Q: A tyrosine sits in a loop of the target, a single-stranded DNA-binding protein from a viral metagenome, and the binder is a nanobody. What do the predictions say about editing it?

The target sequence is: MKYNDMKKAAEKKDAMSDLTPTFYQFEKKGDGFVGRLKHVVSVQSSLSEGSYNQYLFDTDDGLIKCAFGAATDKEVEAVFKVGNVYSVEFLGKLKISNKRTVNKFSIMEIDEAAIAGEEQNKDVPF

The starting nanobody is: QVQLVESGGGLVQPGRSLRLSCAASGYPFSIYRSAWYRQAPGKQRELVASITSFGSTEYADSVKGRFTISRDNGKNTVYLQMNSLKPEDTAVYYCNVNNNDYWGQGTQVTVSS

Co-folded model of the target and the binder:
């Protein structure tokens, strides 16, 4: 079977997945998601001299990319692990000086081992 | 393509309840904010309630304590439970997602004796 024929067959059976990430914008306080960290890429900013990180997350509704900003990048760099699940919530902009704001986030790791134990307890008849 | 389908509207007497549903498809529902708006004839559309992807809620003052917004990400559905309905709640109710990017067709709620 040629590759173009495989595509046609998969389309007929709804057997294709869209792997193109949506870029997630944090616009209002409380915006956010839960997802598994898949990849981190450092990107040169076109609007400044610095770099920033883009984060690829696998969510219940597909792959997304997002950015937190340099301050948050530094905070999570030492603790983020690819493959771990995180809750990411935007807390709004924080004024740190007369002319400077930073985006503030609540980023929490979800302990999958603890949840697996809880599900086992729920499935036990008692 | 994004589709939002509202249902659950109708004609009810004051003091009764209705539950609105908005079924969503064609977008990543579980990671976006959802909201209900309403528009009465001759008035501007107003926010009724919103819910974040984490379940945090906000309400218009006129509906606090009477209306409850909720979501079921497994069904891609947002709900509005409307209790103690008043004639002033009469309007077309619209489902909205992703900060006003997507809208449904609306469902009519009429509260009349």
């Amino acid at each position: 079977m040629k590759y173009n024929d495989m595509k046609k067959a998969a389309e007929k059976k709804d057997a294709m997945s869209d792997l193109t990430p949506t870029f997630y914008q944090f616009e209002k306080k409380g915006d956010g998601f839960v997802g598994r960290l898949k990849h981190v890429v450092s990107v040169q900013s076109s609007l400044s001299e610095g770099s920033y990180n883009q984060y690829l997350f696998d969510t219940d509704d597909g792959l997304i990319k997002c950015a937190f900003g340099a301050a948050t990048d530094k905070e999570v760099e030492a603790v983020f692990k690819v493959g771990n699940v995180y809750s990411v919530e935007f807390l709004g902009k924080l004024k740190i000086s007369n002319k400077r704001t930073v985006n503030k986030f609540s980023i929490m790791e979800i302990d999958e081992a603890a949840i697996a134990g809880e599900e086992q307890n729920k499935d036990v008849p008692f | 393509q994004v589709q939002l389908v509202e249902s659950g509207g109708g004609l009810v007497q004051p003091g009764r309840s209705l539950r609105l549903s908005c079924a969503a498809s064609g977008y990543p529902f579980s990671i976006y904010r959802s909201a209900w708006y309403r528009q009465a004839p001759g008035k501007q559309r107003e926010l009724v309630a919103s819910i974040t992807s984490f379940g945090s809620t906000e309400y218009a003052d006129s509906v606090k304590g009477r209306f409850t917004i909720s979501r079921d990400n497994g069904k891609n559905t947002v709900y509005l439970q409307m209790n103690s309905l008043k004639p002033e709640d009469t309007a077309v109710y619209y489902c909205n997602v992703n900060n006003n990017d997507y809208w449904g067709q609306g469902t009519q709620v009429t509260v009349s004796s």

A: Every structure and outcome here comes from computation, with no experimental measurement behind it. The tyrosine is the target's Y24. Numbering runs sequentially along each chain and follows no antibody scheme. Each variant is built on and compared with the working design, the best so far. Initially that is the starting nanobody, which has no reliable placement on the target.

Q: What happens with F29M and R33M in the nanobody's CDR1?

A: Neither original residue has contacts that can be trusted. The variant ranks worse. It is also left without a dependable placement, so there is no structural explanation.

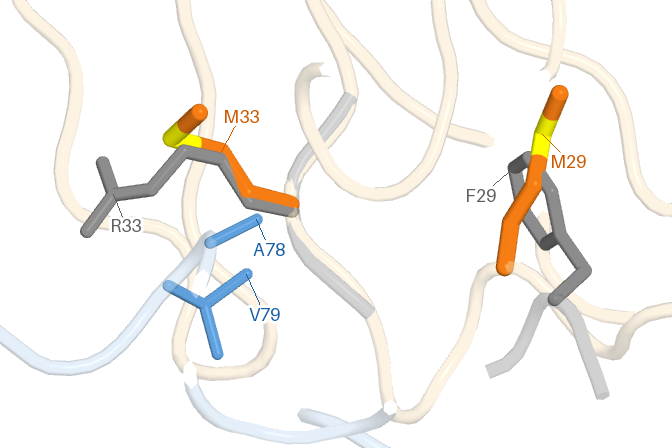
F29M and R33M with target A78 and V79, the old binder overlaid on the new pose; old side chains are gray, new ones orange and target residues blue. Only one of the repeated predictions is pictured each time, with dashes for its possible hydrogen bonds; a bond that most other predictions lack is treated as absent in the text.

Q: And S53T with F54S, in CDR2?

A: These residues also have no known partners yet. The pair is computed to be unfavorable. One replacement adds a methyl group and the other removes an aromatic ring, but the binding mode stays too uncertain to interpret either.

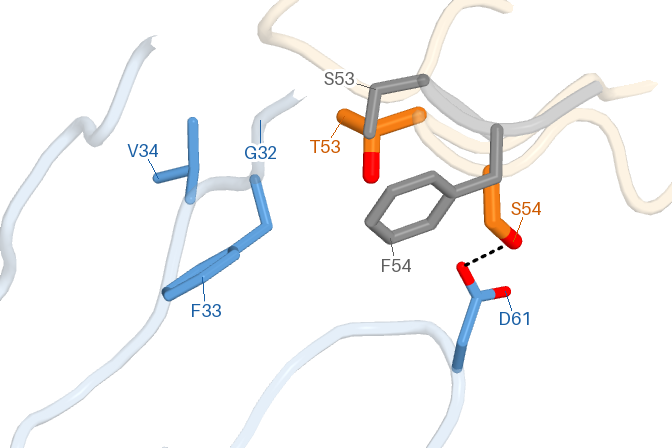
S53T and F54S with target G32, F33, V34 and D61, the old binder overlaid.

Q: What does P28G do?

A: P28, in CDR1, likewise has no assignable contacts. This variant ranks far better and becomes the working design. The nanobody now takes a defined position, although G28 itself only grazes target D61. Proline restricts the backbone while glycine frees it, so the loop can probably adopt a shape that brings neighboring residues onto the target.

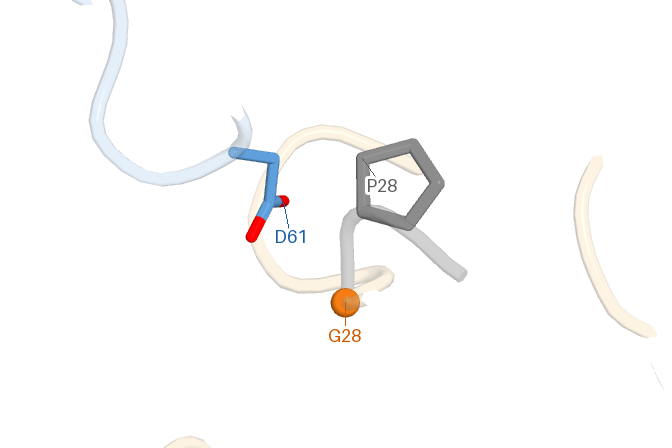
P28G with target D61.

Q: How about I31L with R33S?

A: I31 packs against target Y24, F33, T59 and D61, and makes backbone hydrogen bonds with Y24 and D61. R33 forms a salt bridge with target D31 and lies against target K28, despite their like charges. The variant is expected to be a much weaker binder. Its placement becomes uncertain. Reshaping a hydrophobic anchor or removing the salt bridge could each be responsible.

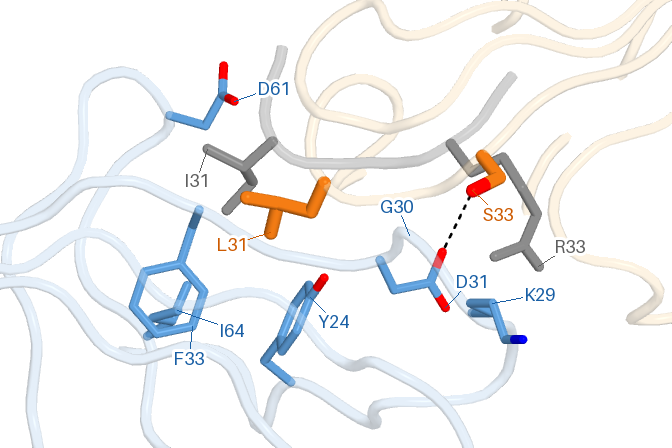
I31L and R33S with target Y24, D31, F33 and D61.

Q: What about two arginines, S53R and N99R?

A: S53 hydrogen-bonds to the backbone of target G32, while N99, in CDR3, brushes target E27. Together the replacements rank far lower, and no trustworthy pose remains. Arginine may be too long for a position so near the target's backbone, though N99R could contribute too.

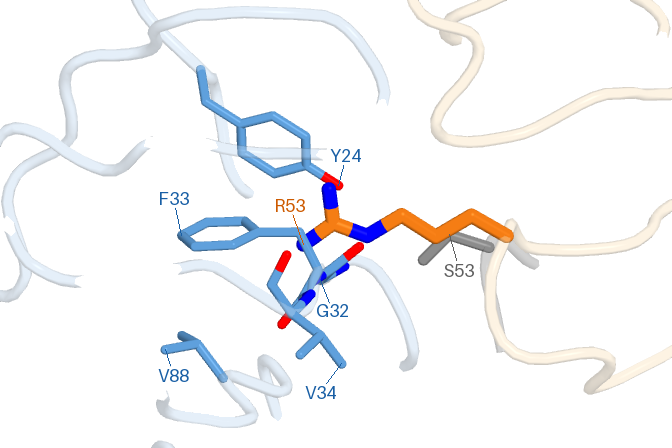
S53R overlaid on the earlier pose, with target G32, F33 and V34.

Q: How does Y32E fare?

A: The nanobody's Y32 rests against target Y24. Replacing it is computed to be strongly unfavorable, and the complex loses its defined arrangement. Glutamate probably cannot reproduce the broad contact between two tyrosines, and it brings negative charge toward an already acidic patch.

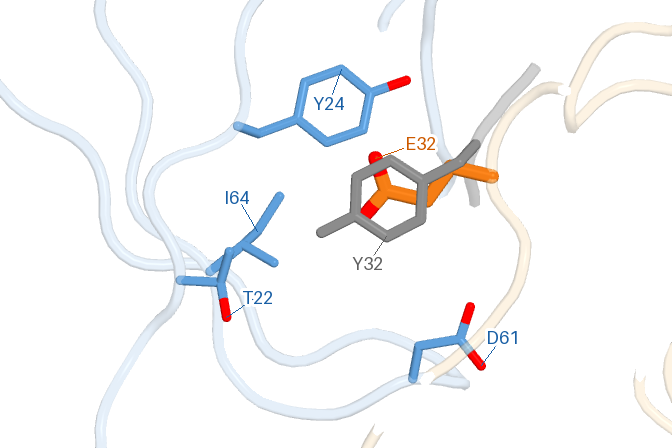
Y32E overlaid on the earlier pose, with target Y24 and D61.

Q: What comes of F29Y with S53L?

A: F29 has only a glancing contact with target D61, and S53 has its hydrogen bond to target G32. The variant ranks far worse, with no credible docking. Leucine lacks the hydroxyl for that bond, which is a plausible cause, but the effect of F29Y cannot be separated out.

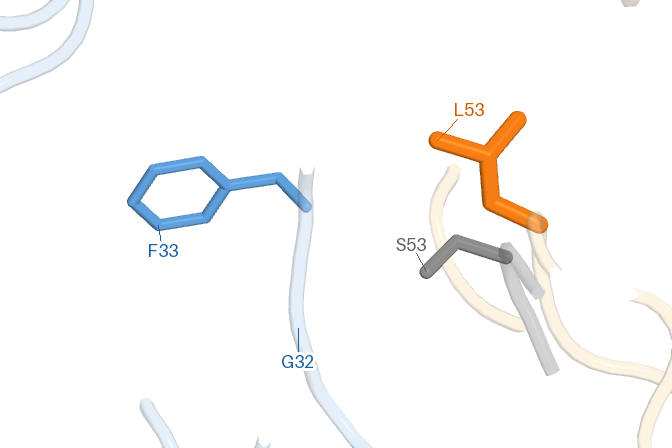
S53L overlaid on the earlier pose, with target G32 and F33.

Q: And G28A with T52N?

A: G28 skims target D61, and T52 in CDR2 leans on target G30. A much weaker binder is predicted. A28 still skims D61 and N52 hydrogen-bonds to the backbone of G30, but the nanobody shifts and its F54 loses contact with target V88. Even a methyl group at 28 may disturb the loop, although either replacement could be the cause.

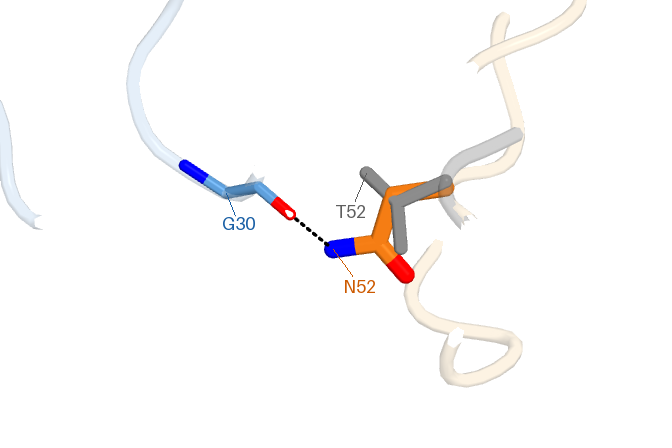
T52N with target G30.

Q: What if T52N comes with S34L?

A: S34 has no consistent target contact, and T52 again leans on target G30. This pair ranks higher, and both replacements enter the working design. N52 packs against G30 and hydrogen-bonds to its backbone, which suits an amide facing a residue with no side chain. L34 makes no lasting contact, so any effect is probably indirect. The pair shares the credit. Since F54 loses target V88 here too, the previous drop points more toward G28A.

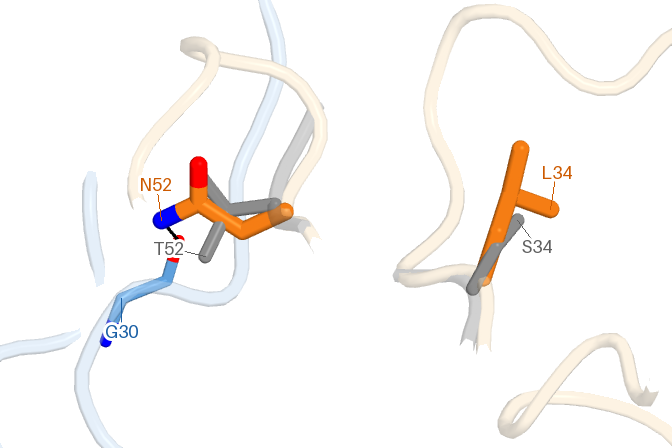
S34L and T52N with target G30.

Q: What is the result of F29R with F54I?

A: F29 just reaches target D61, whereas F54 lies across target G32, F33 and E89. The combination is computed to be highly unfavorable and cannot be placed reliably. Branched isoleucine may cover these strand residues less well than a flat ring, though the new arginine could also interfere.

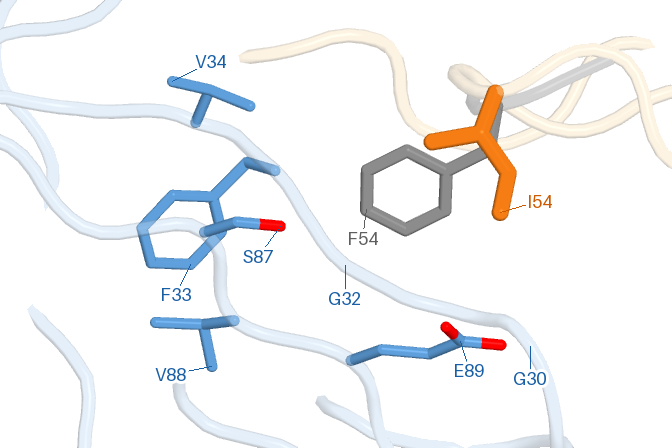
F54I overlaid on the earlier pose, with target G32, F33 and E89.

Q: How does I31L do alongside Y32A?

A: I31 now packs against target Y24, F33, D61 and I64, with backbone hydrogen bonds to Y24 and D61. Y32 rests on target Y24. The variant ranks much lower. L31 keeps the packing and adds target T59, and F29 gains a backbone hydrogen bond to D61. However, the hydrogen bond to Y24 disappears and A32 has no steady partner. A looser hold on the target's tyrosine is the likely reason, and both replacements may play a part.

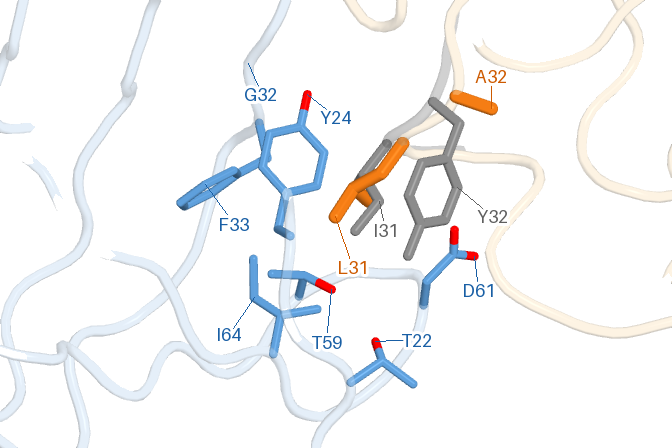
I31L and Y32A with target Y24, F33, T59, D61 and I64.

Q: What about F29Y with R33F?

A: F29 touches target D61 lightly, while R33 lies along target K28 and pairs with target D31. The prediction is a far weaker binder, with no settled position. Phenylalanine cannot form the salt bridge, which may explain this, though F29Y is again not tested alone.

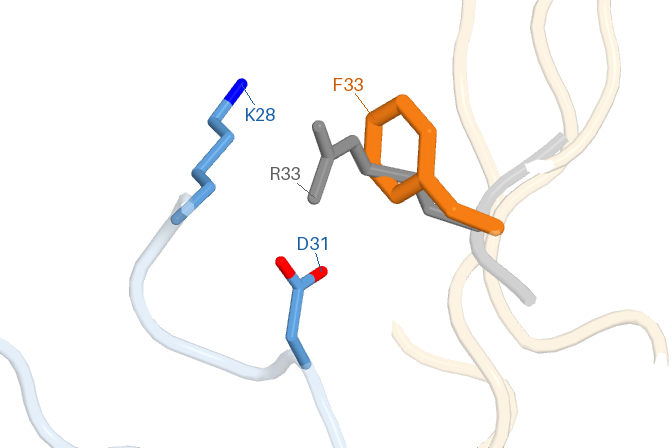
R33F overlaid on the earlier pose, with target K28 and D31.

Q: And F54L by itself?

A: F54 covers target G32, F33 and E89. With leucine there, the design ranks far worse. L54 keeps only the contact with E89. Hydrophobicity alone therefore seems insufficient: a flat ring can probably lie close over the target's glycine and reach its neighbor in a way that leucine cannot.

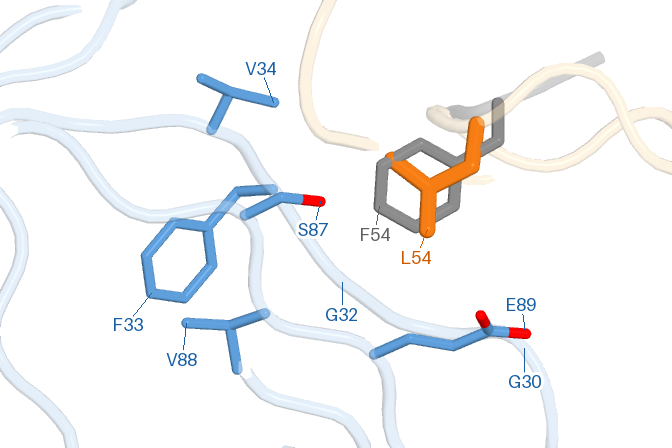
F54L with target G32, F33 and E89.

Q: What happens with G28S and F54Q?

A: G28 sits at the edge of target D61, and F54 spans target G32, F33 and E89. These replacements are computed to be very unfavorable, leaving the binding mode unresolved. Losing the ring could be enough, judging from F54L, and serine may also restrict the CDR1 backbone.

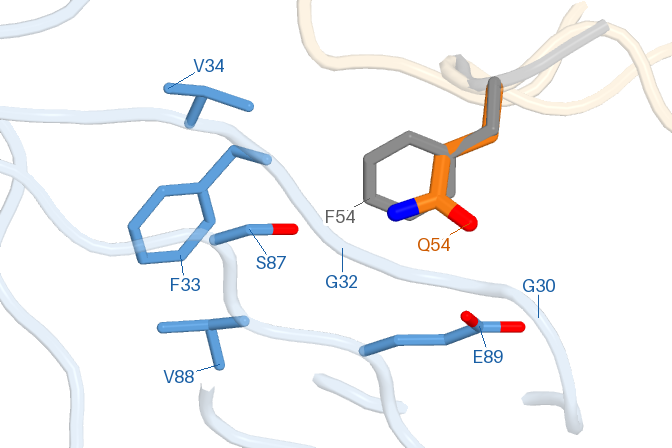
F54Q overlaid on the earlier pose, with target G32, F33 and E89.

Q: How about G28I with I31Y?

A: G28 has its slight contact with target D61, while I31 nestles among target Y24, F33, D61 and I64. The variant ranks far lower and has no convincing pose. Both replacements add bulk, so isoleucine may strain the loop, tyrosine may overfill the hydrophobic patch, or both.

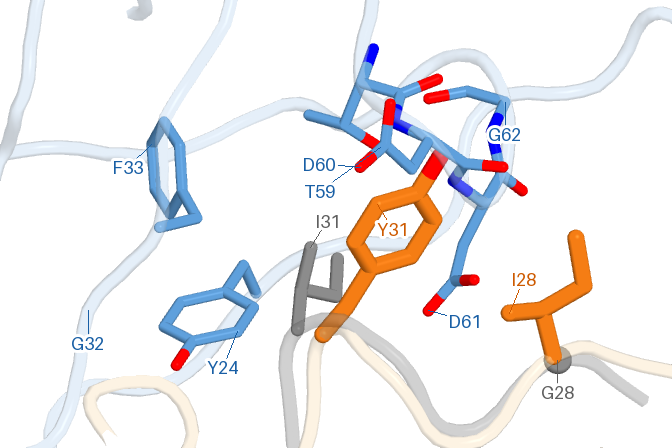
G28I and I31Y overlaid on the earlier pose, with target Y24, F33 and D61.

Q: What does F29W do?

A: F29 meets target D61 only marginally. The variant ranks about the same, so the working design keeps phenylalanine. W29 makes the same marginal contact, suggesting that the larger ring finds nothing more to grip.

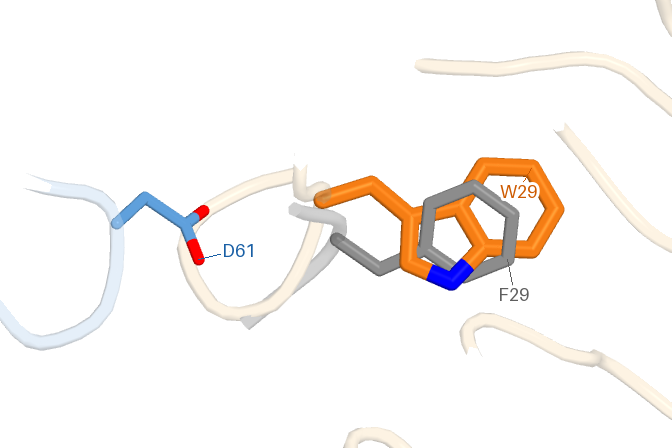
F29W with target D61.

Q: And S30G with E58N?

A: S30 hydrogen-bonds to target D61 through both its backbone and its side chain. E58, in CDR2, forms a salt bridge with target K28. This design is expected to be a much weaker binder, and its position is no longer well defined. Glycine removes the hydroxyl and asparagine removes the charge, so either lost interaction could matter.

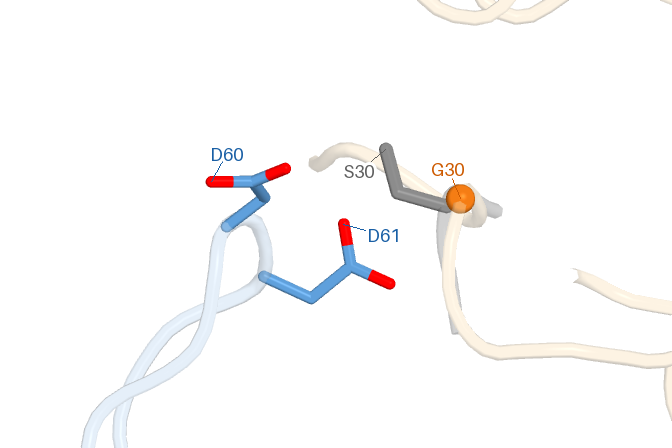
S30G overlaid on the earlier pose, with target D60 and D61.

Q: What comes of Y27I with N98S?

A: Neither Y27 in CDR1 nor N98 in CDR3 touches the target consistently. The variant ranks better and takes over as the working design. I27 still has no regular partner and S98 only brushes target E27, but other residues gain contacts. R33 adds a salt bridge with target E27, while N99 packs against target Q25 and makes a backbone hydrogen bond with E27. The smaller side chains may let the loops settle closer, though neither replacement can be credited alone.

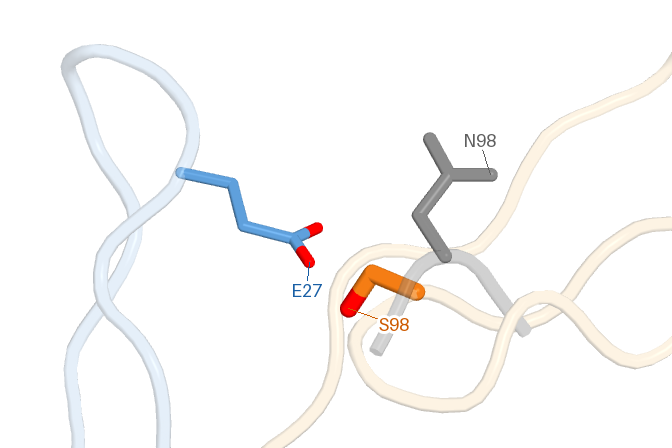
N98S with target E27.

Q: How does N99Q fare?

A: N99 packs against target Q25 and hydrogen-bonds to its backbone, while its own backbone bonds to target E27. The ranking is essentially unchanged, and asparagine stays. Q99 keeps the bond to Q25 and packs against target Y24, Q25 and E27. It loses the backbone bond to E27, however, and R33 comes close to the like charge of target K28. The gains and losses plausibly cancel.

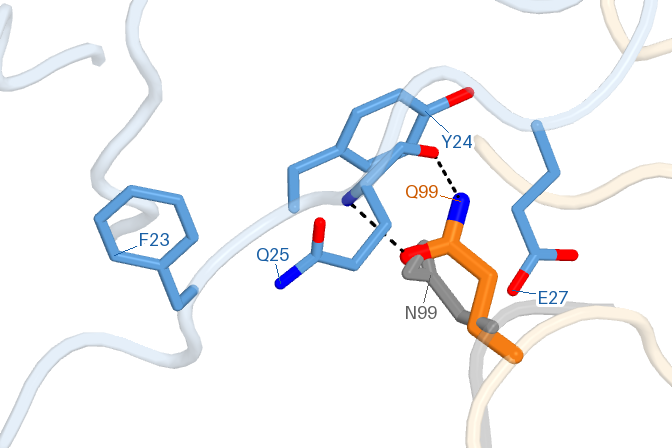
N99Q with target Y24, Q25 and E27.

Q: Which design ranks highest overall?

A: It carries Y27I, P28G, S34L, T52N and N98S. It ranks far better than the start, and its interface is predicted with confidence.

Its sequence is: QVQLVESGGGLVQPGRSLRLSCAASGIGFSIYRLAWYRQAPGKQRELVASINSFGSTEYADSVKGRFTISRDNGKNTVYLQMNSLKPEDTAVYYCNVSNNDYWGQGTQVTVSS

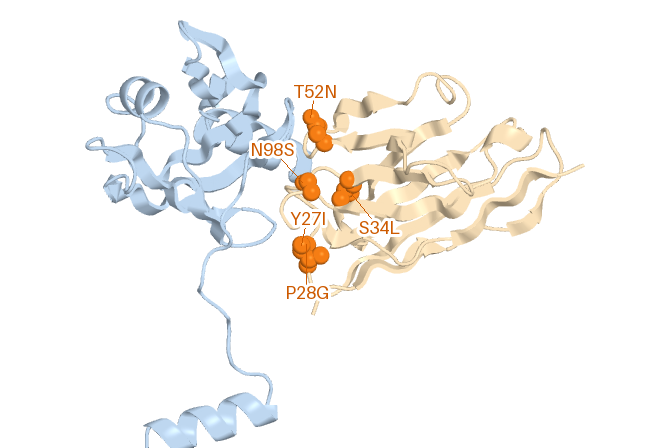
The final complex, with the target pale blue, the binder pale orange and side chains that differ from the start as orange spheres.

Q: What does this target want from a binder?

A: The predictions favor glycine at nanobody position 28, apparently so that CDR1 can fit the site. That loop presents a small hydroxyl, S30, to target D61. Its aliphatic I31 fills the patch formed by target Y24, F33, T59, D61 and I64, its aromatic Y32 rests on target Y24, and its positive R33 pairs with target E27 and D31.

In CDR2, the favored design uses compact polar residues, N52 and S53, to hydrogen-bond with the backbone of target G30 and G32. The flat ring of F54 covers target G32, F33 and E89, and the negative E58 meets target K28. In CDR3, either asparagine or glutamine at 99 serves against target Q25 and E27.

The clearest things to avoid, each shown by a single replacement, are proline at 28, glutamate at 32 and leucine at 54. Paired replacements also argue, less directly, against other side chains at 28, changes at 31, bulk at 53, and removing the hydroxyl at 30 or the charges at 33 and 58.